Student: The target is a DUF4242 domain-containing protein from an Alphaproteobacteria bacterium: MHLTEKAITENFDLLFYLEGKNAAGEAIWCYVTVPPDEVEVFLEQSAQPGFRPAEFADIVASGTGEPTDQEKDRLEDELGLERGVL

The starting antibody Fv, numbered sequentially along each chain (H: heavy, L: light), is: VH: DVQLQESGPSLVKPSQTLSLTCSVTGDSISSKLWSWIRKFPGNRLEYMGYVYRDGDTDYNPSLKSRISITRDTSKNQYYLDLNSVTTEDTATYYCANDRGDYWGQGTLVTVSA VL: DIVLTQSPATLSVTPGNSVSLSCRASQSVNKVLHWYQQKSHESPRLLIKFAKKLESGIPSRFSGSGSGTDFTLSINSVETEDFGMYFCQQSFFDPLTFGGGTKLEIK

Modelled complex:
Amino acid sequence: MHLTEKAITENFDLLFYLEGKNAAGEAIWCYVTVPPDEVEVFLEQSAQPGFRPAEFADIVASGTGEPTDQEKDRLEDELGLERGVL
Amino acid sequence: DVQLQESGPSLVKPSQTLSLTCSVTGDSISSKLWSWIRKFPGNRLEYMGYVYRDGDTDYNPSLKSRISITRDTSKNQYYLDLNSVTTEDTATYYCANDRGDYWGQGTLVTVSA
Amino acid sequence: DIVLTQSPATLSVTPGNSVSLSCRASQSVNKVLHWYQQKSHESPRLLIKFAKKLESGIPSRFSGSGSGTDFTLSINSVETEDFGMYFCQQSFFDPLTFGGGTKLEIK
């Protein structure tokens, strides 16, 4: 599990990018939002074995492989972020 | 302060191409994703497709062989072309930004012989 | 395609009472579900994004909840201007889809 903080959304949630592998060994990714007052708990839990992002954060986009430029563009637009931030 | 306005014919004959224009003021069309949505009699909404900020498009598979969305950044307009229409394409057509917070007023297009 | 099933199809309410409108997704859309209001002869109006985030200018009597497949729009103390159609819409999967709507009408 690789975790990167990417942005603050227009609602002041923090946006994280996560990548890992599914049970079939395929590369997977997701973007999650976390309210500011829950970030400390989220980061603590993200470092533990068996971490499941959906239990501690809101998944707003996901996929296999790497996110495409179009998937990022759409998420940036949906979250009120400038193009290219992700 | 962002405003959208649909324009085009209100009556189209079967087998013709339905062509609509969305004029945008208060923002550049290069800064957002823009979509076409239609509402059928009976209140069913259908997402038709949208254009990304780089100009590429994504279409509802149900329309893919018939639909084209294009834009002209110098006029700050984007367009819908729907080929080979039938009476089942009668609907109110809306332009909107894809986030969904700005919508045009809608234009009723009737397909009738 | 993701099917969003709204219930009830019609909801009759006396102004001042509270109501809840249901939207169920055919598979999980996480929290990427949004709510719109559409009054007669008007364009849709965005009320709530991401299940619970109230849009600017929308009265606080509107609220949203849910995640995954089950979502609720709540209106506390319905006012006369609230009557009309309500649609849910998901944007987690392509193609983007709308629910069939709930008509909120005066009892």

Tutor: Every structure and binding outcome here is computed, not measured.

Student: What does L:K53A do to binding?

Tutor: Nothing notable; predicted binding holds steady. In CDR-L2, L:Lys53 forms a salt bridge with the target's Asp13, while alanine only grazes its Asn11. That bridge seems dispensable. The parent sequence stays.

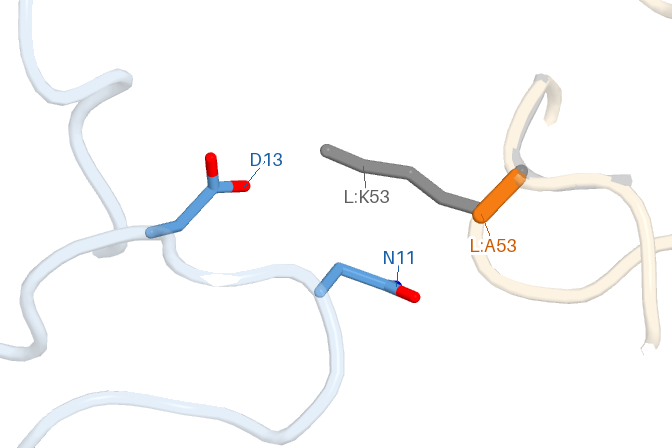
L:K53A near the target's Asn11 and Asp13, with the old side chain gray, the new one orange and target residues blue. The close-ups each come from a single predicted structure, whose polar contacts are dashed; the discussion ignores those that don't recur across predictions.

Student: Does H:S30T + L:N30H cost us anything in binding?

Tutor: No, it gains predicted binding. Neither serine nor threonine at H:30 in CDR-H1 holds a steady contact. In CDR-L1, L:His30 rests against the target's Ile59, as asparagine does. The ring may cover that hydrophobic side chain better, but neither swap is isolated. This mutant becomes the parent sequence.

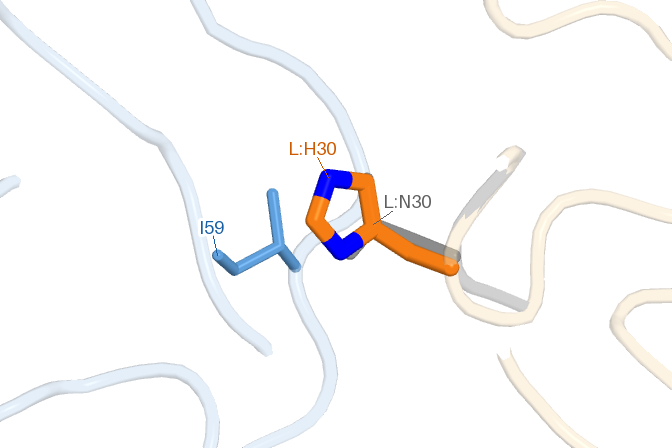
L:N30H beside the target's Ile59.

Student: Should H:K32R + L:K53T be avoided?

Tutor: Yes, predicted binding drops. Either side chain at H:32 only brushes the target's Asp77. L:Thr53 gives up the bridge to its Asp13 and most contact with Asn11, and framework L:Lys49 stops nestling against its Glu78. Since alanine also loses the Asp13 bridge harmlessly, the cause is unclear. We keep the parent.

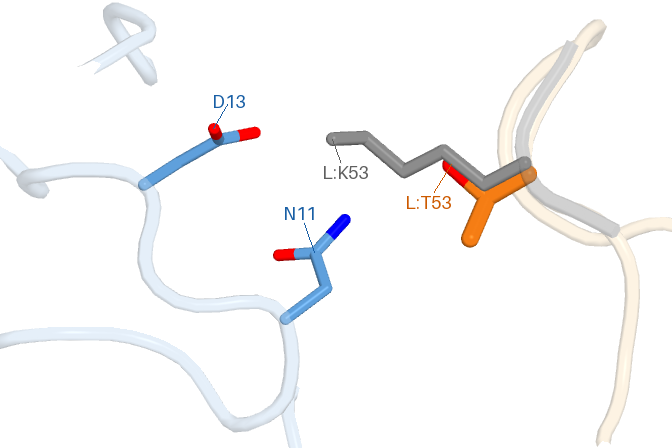
L:K53T with the target's Asn11 and Asp13.

Student: I'm deciding whether to order H:Y52M + L:D94E. Does it bind better or worse than the parent sequence?

Tutor: Worse, by prediction, so the parent stands. H:Tyr52 in CDR-H2 lies against the target's Gln70 and Asp73; methionine reaches only Gln70. Hydrogen bonds from H:Tyr50 to the target's Arg74 and H:Asp56 to its Gln70 also disappear. In CDR-L3, L:Glu94 preserves aspartate's bridge to Arg74. The missing ring may matter, though either swap could be responsible.

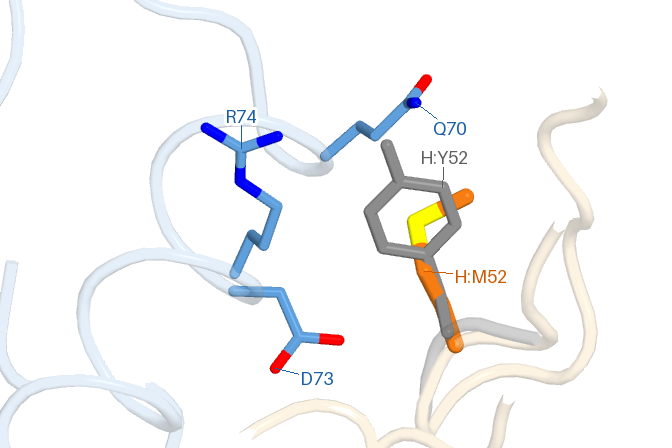
H:Y52M with the target's Gln70, Asp73 and Arg74.

Student: Does L:F93L reduce affinity for the target?

Tutor: Yes, it reduces predicted affinity, though neither residue at this CDR-L3 position steadily touches the target. L:His34 and L:Lys49 lose contacts with the target's Glu78, while L:Lys52 gains a bridge to its Asp58. Perhaps phenylalanine supports the loop's shape. It stays in the parent.

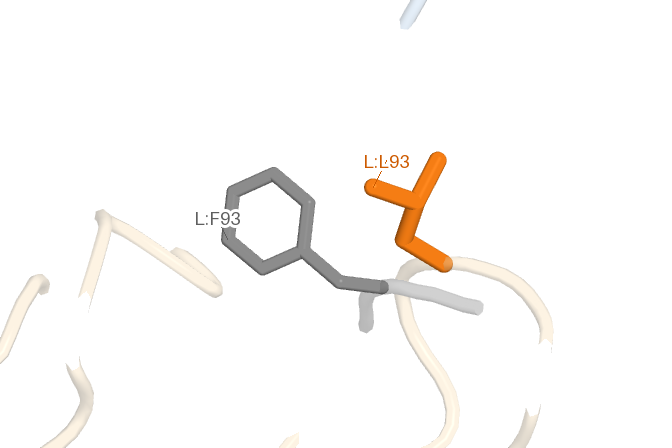
L:F93L, with no target residue close enough to draw.

Student: What does H:L33H + H:Y50D do to binding?

Tutor: It greatly weakens predicted binding. H:Leu33 in CDR-H1 fits against the target's Asp73, Arg74 and Asp77, with a backbone hydrogen bond to Asp77; histidine only leans on Asp77. H:Asp50 in CDR-H2 replaces tyrosine's packing and hydrogen bond to Arg74 with a salt bridge, and H:Asp58 adds another. Extra charge pairs apparently cannot make up for the lost fit. Both swaps are dropped.

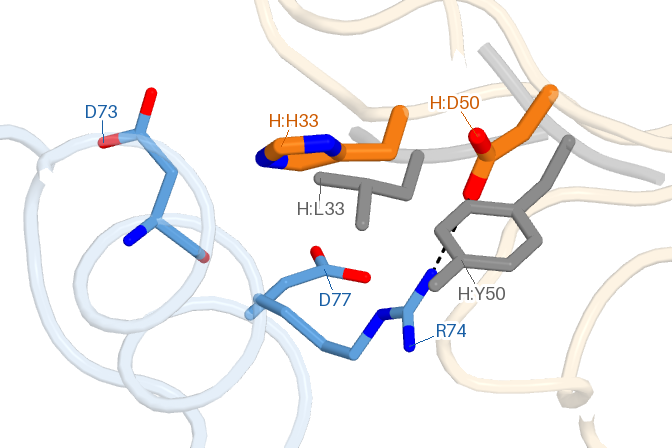
H:L33H + H:Y50D with the target's Asp73, Arg74 and Asp77.

Student: Does H:D98L cost us anything in binding?

Tutor: No, the model has it gaining. H:Asp98 in CDR-H3 bridges to the target's Arg74 but sits near its similarly negative Asp77. Leucine instead lies against the target's Arg74 and Glu78. L:Ser91 gains a backbone hydrogen bond to Arg74, though L:Lys49 loses packing with Glu78. Removing repulsion and covering those side chains' carbon stems probably outweighs the bridge. This is the new parent sequence.

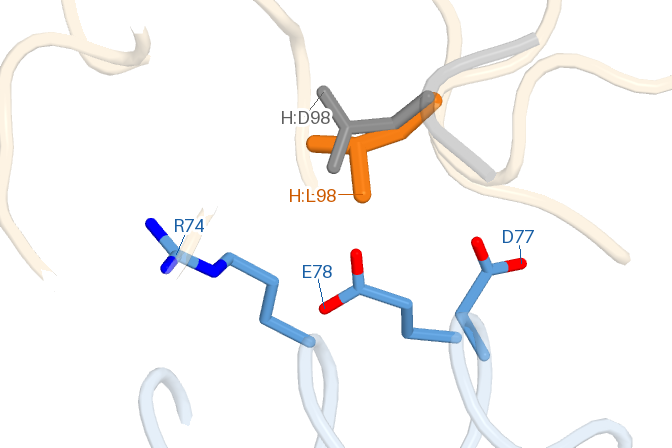
H:D98L with the target's Arg74, Asp77 and Glu78.

Student: Should H:L33N be avoided?

Tutor: Yes, modelled binding drops. Asparagine hydrogen-bonds to the target's Asp73 and Asp77 but loses leucine's packing, and H:Tyr50 lets go of the target's Arg74. Despite the charged surroundings, this spot seems to prefer a nonpolar side chain. Leucine stays.

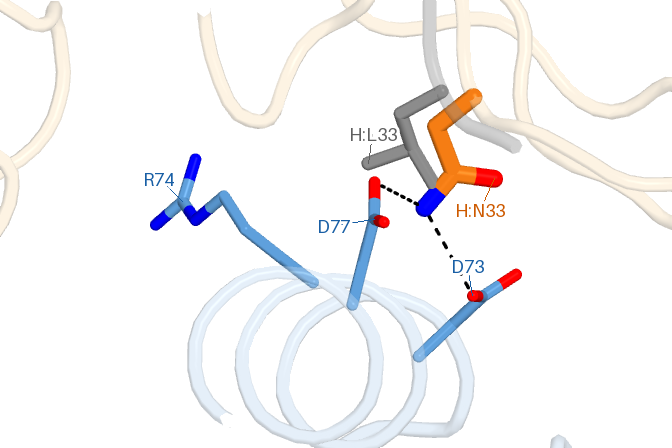
H:L33N with the target's Asp73, Arg74 and Asp77.

Student: Would H:L33Y + L:S91G bind better or worse than the parent?

Tutor: Far worse in the prediction, so neither swap is kept. In the parent, H:Leu33 sits against the target's helix, and L:Ser91 in CDR-L3 hydrogen-bonds to its Arg74 and Glu78. The mutant cannot be placed reliably, so its contacts are unknown. Tyrosine may be too bulky, and glycine lacks serine's hydroxyl.

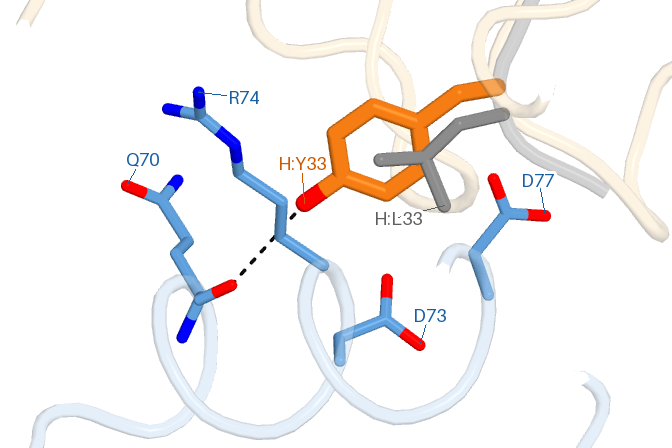
H:L33Y with the target's Gln70, Asp73, Arg74 and Asp77.

Student: Does H:Y50F + L:S91G reduce affinity?

Tutor: Yes, computed affinity falls. H:Phe50 still touches the target's Arg74 but cannot hydrogen-bond to it. L:Gly91 loses serine's bonds to the target's Arg74 and Glu78. Two hydroxyls vanish together, so neither can take the blame alone. The parent is unchanged.

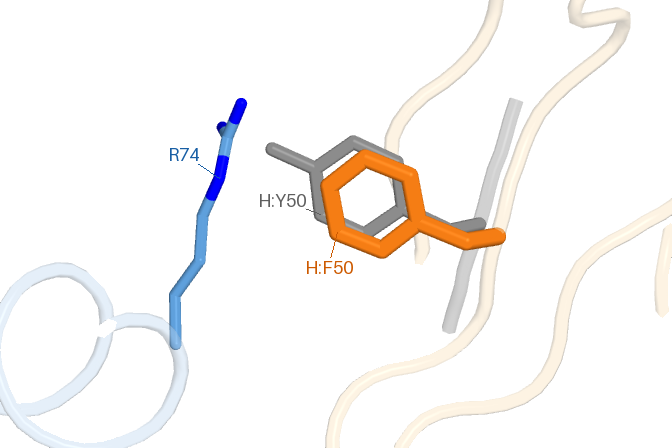
H:Y50F beside the target's Arg74.

Student: What does H:R53H + L:H30N do to binding?

Tutor: Predicted binding weakens sharply. H:Arg53 in CDR-H2 forms salt bridges with the target's Asp73 and Glu76 and lies against its Asp77 and Arg83. Histidine still bonds to Asp73 and touches Arg83, but loses both bridges, plausibly because it is shorter and mostly uncharged. Reverting to L:Asn30 keeps contact with the target's Ile59 yet may also contribute. We retain the parent.

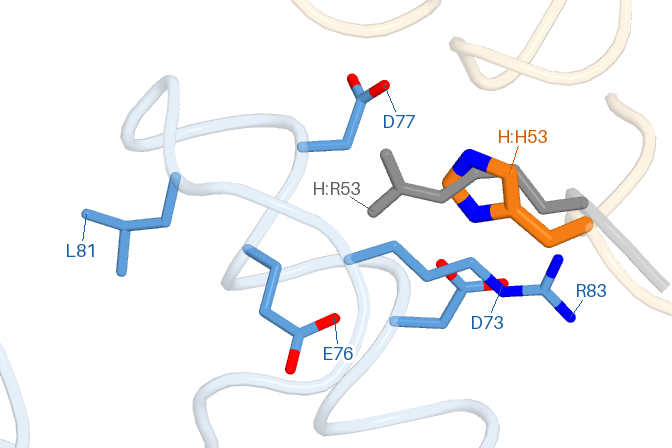
H:R53H with the target's Asp73, Glu76, Asp77 and Arg83.

Student: Does H:L33R + H:Y52H cost us anything?

Tutor: Yes, a great deal of predicted binding, so both are discarded. The swaps replace leucine and tyrosine that together cover the target's Gln70, Asp73, Arg74 and Asp77. No trustworthy arrangement emerges to explain the loss, though a long, positive H:Arg33 might crowd or repel the target's Arg74.

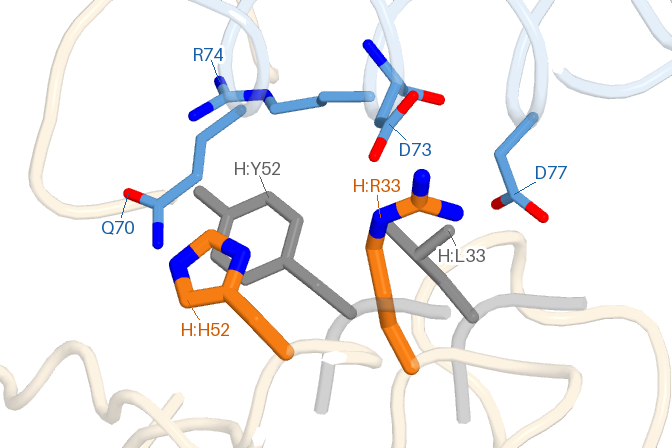
H:L33R + H:Y52H with the target's Gln70, Asp73, Arg74 and Asp77.

Student: Should H:L33I be avoided?

Tutor: Not necessarily; it's predicted to be neutral. Isoleucine keeps leucine's packing with the target's Asp73, Arg74 and Asp77. The backbone bond to Asp77 goes, as do H:Tyr50's contacts with Arg74 and H:Asp56's bond to the target's Gln70. That suggests nonpolar fit at H:33 matters more than those contacts. The parent keeps leucine.

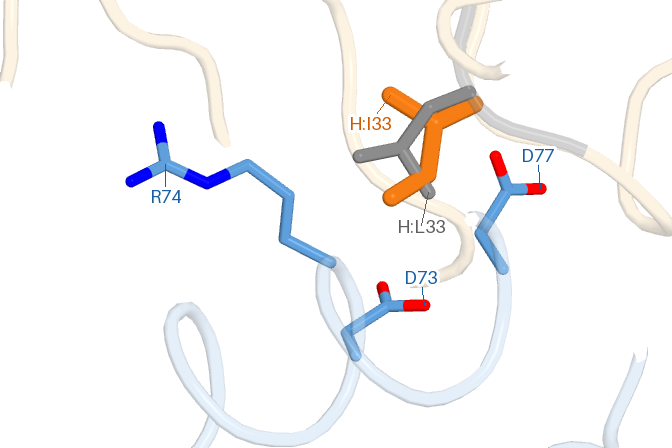
H:L33I with the target's Asp73, Arg74 and Asp77.

Student: If I order H:Y52T + H:R53K, should I expect better or worse binding?

Tutor: Worse; expected binding drops. H:Thr52 touches the target's Gln70 but no longer its Asp73. H:Lys53 only rests against the target's Arg83, losing arginine's bridges to Asp73 and Glu76, while H:Asp54 gains a bridge to Arg83. Positive charge alone may be insufficient at H:53, though the threonine confounds this. The parent stands.

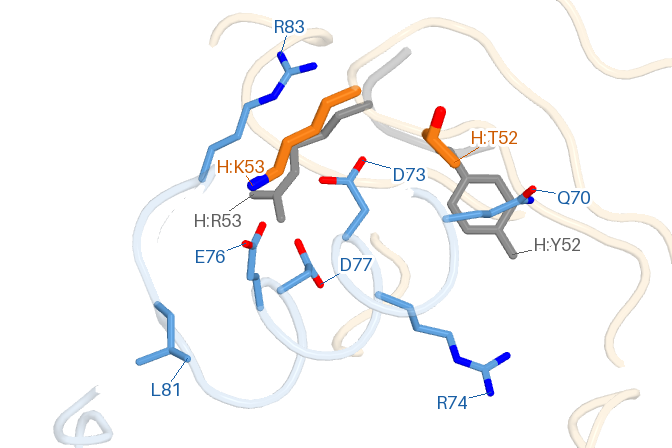
H:Y52T + H:R53K with the target's Gln70, Asp73, Glu76 and Arg83.

Student: Does H:D54P reduce affinity?

Tutor: Yes, it lowers predicted affinity. H:Asp54 in CDR-H2 only skims the target's Gln70, Asp73 and Arg83, and proline makes no steady contact. Nearby, H:Tyr52 leaves Gln70, H:Arg53 loses a backbone bond to Asp73, and H:Asp56 comes close to that same acid. Proline's rigid backbone probably reshapes the loop. It is not kept.

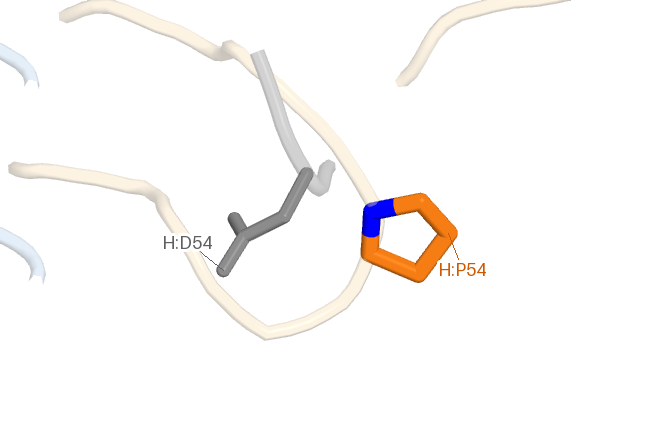
H:D54P, with the old binder laid onto the new pose and no target residue close enough to draw.

Student: Which design comes out best?

Tutor: The one carrying H:S30T + L:N30H + H:D98L, with a confidently modelled interface and far better predicted binding than the start: VH: DVQLQESGPSLVKPSQTLSLTCSVTGDSITSKLWSWIRKFPGNRLEYMGYVYRDGDTDYNPSLKSRISITRDTSKNQYYLDLNSVTTEDTATYYCANLRGDYWGQGTLVTVSA VL: DIVLTQSPATLSVTPGNSVSLSCRASQSVHKVLHWYQQKSHESPRLLIKFAKKLESGIPSRFSGSGSGTDFTLSINSVETEDFGMYFCQQSFFDPLTFGGGTKLEIK

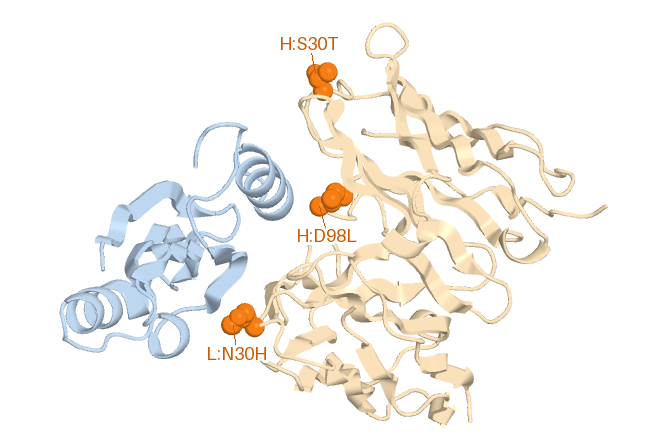
The final complex, with the target pale blue, the binder pale orange and side chains that differ from the start as orange spheres.

Student: What does this target want from a binder?

Tutor: The predictions favor close nonpolar packing along its charged helix, from Asp73 to Glu78: leucine or isoleucine at H:33, and leucine rather than aspartate at H:98. On evidence from paired swaps, they also favor H:Arg53 for the target's Asp73 and Glu76, tyrosines at H:50 and H:52, and L:Ser91 for its Arg74 and Glu78. In the final model, L:His30, L:Val32, L:Phe50 and L:Phe92 cover the target's strand from Ile59 to Ala61, suggesting that rings and hydrophobic side chains suit it, while the bridge to its Asp13 looks optional.

They disfavor polar or bulky residues at H:33, trading packing for salt bridges, and changes such as H:D54P or L:F93L, which seem to disturb contacts made by other residues.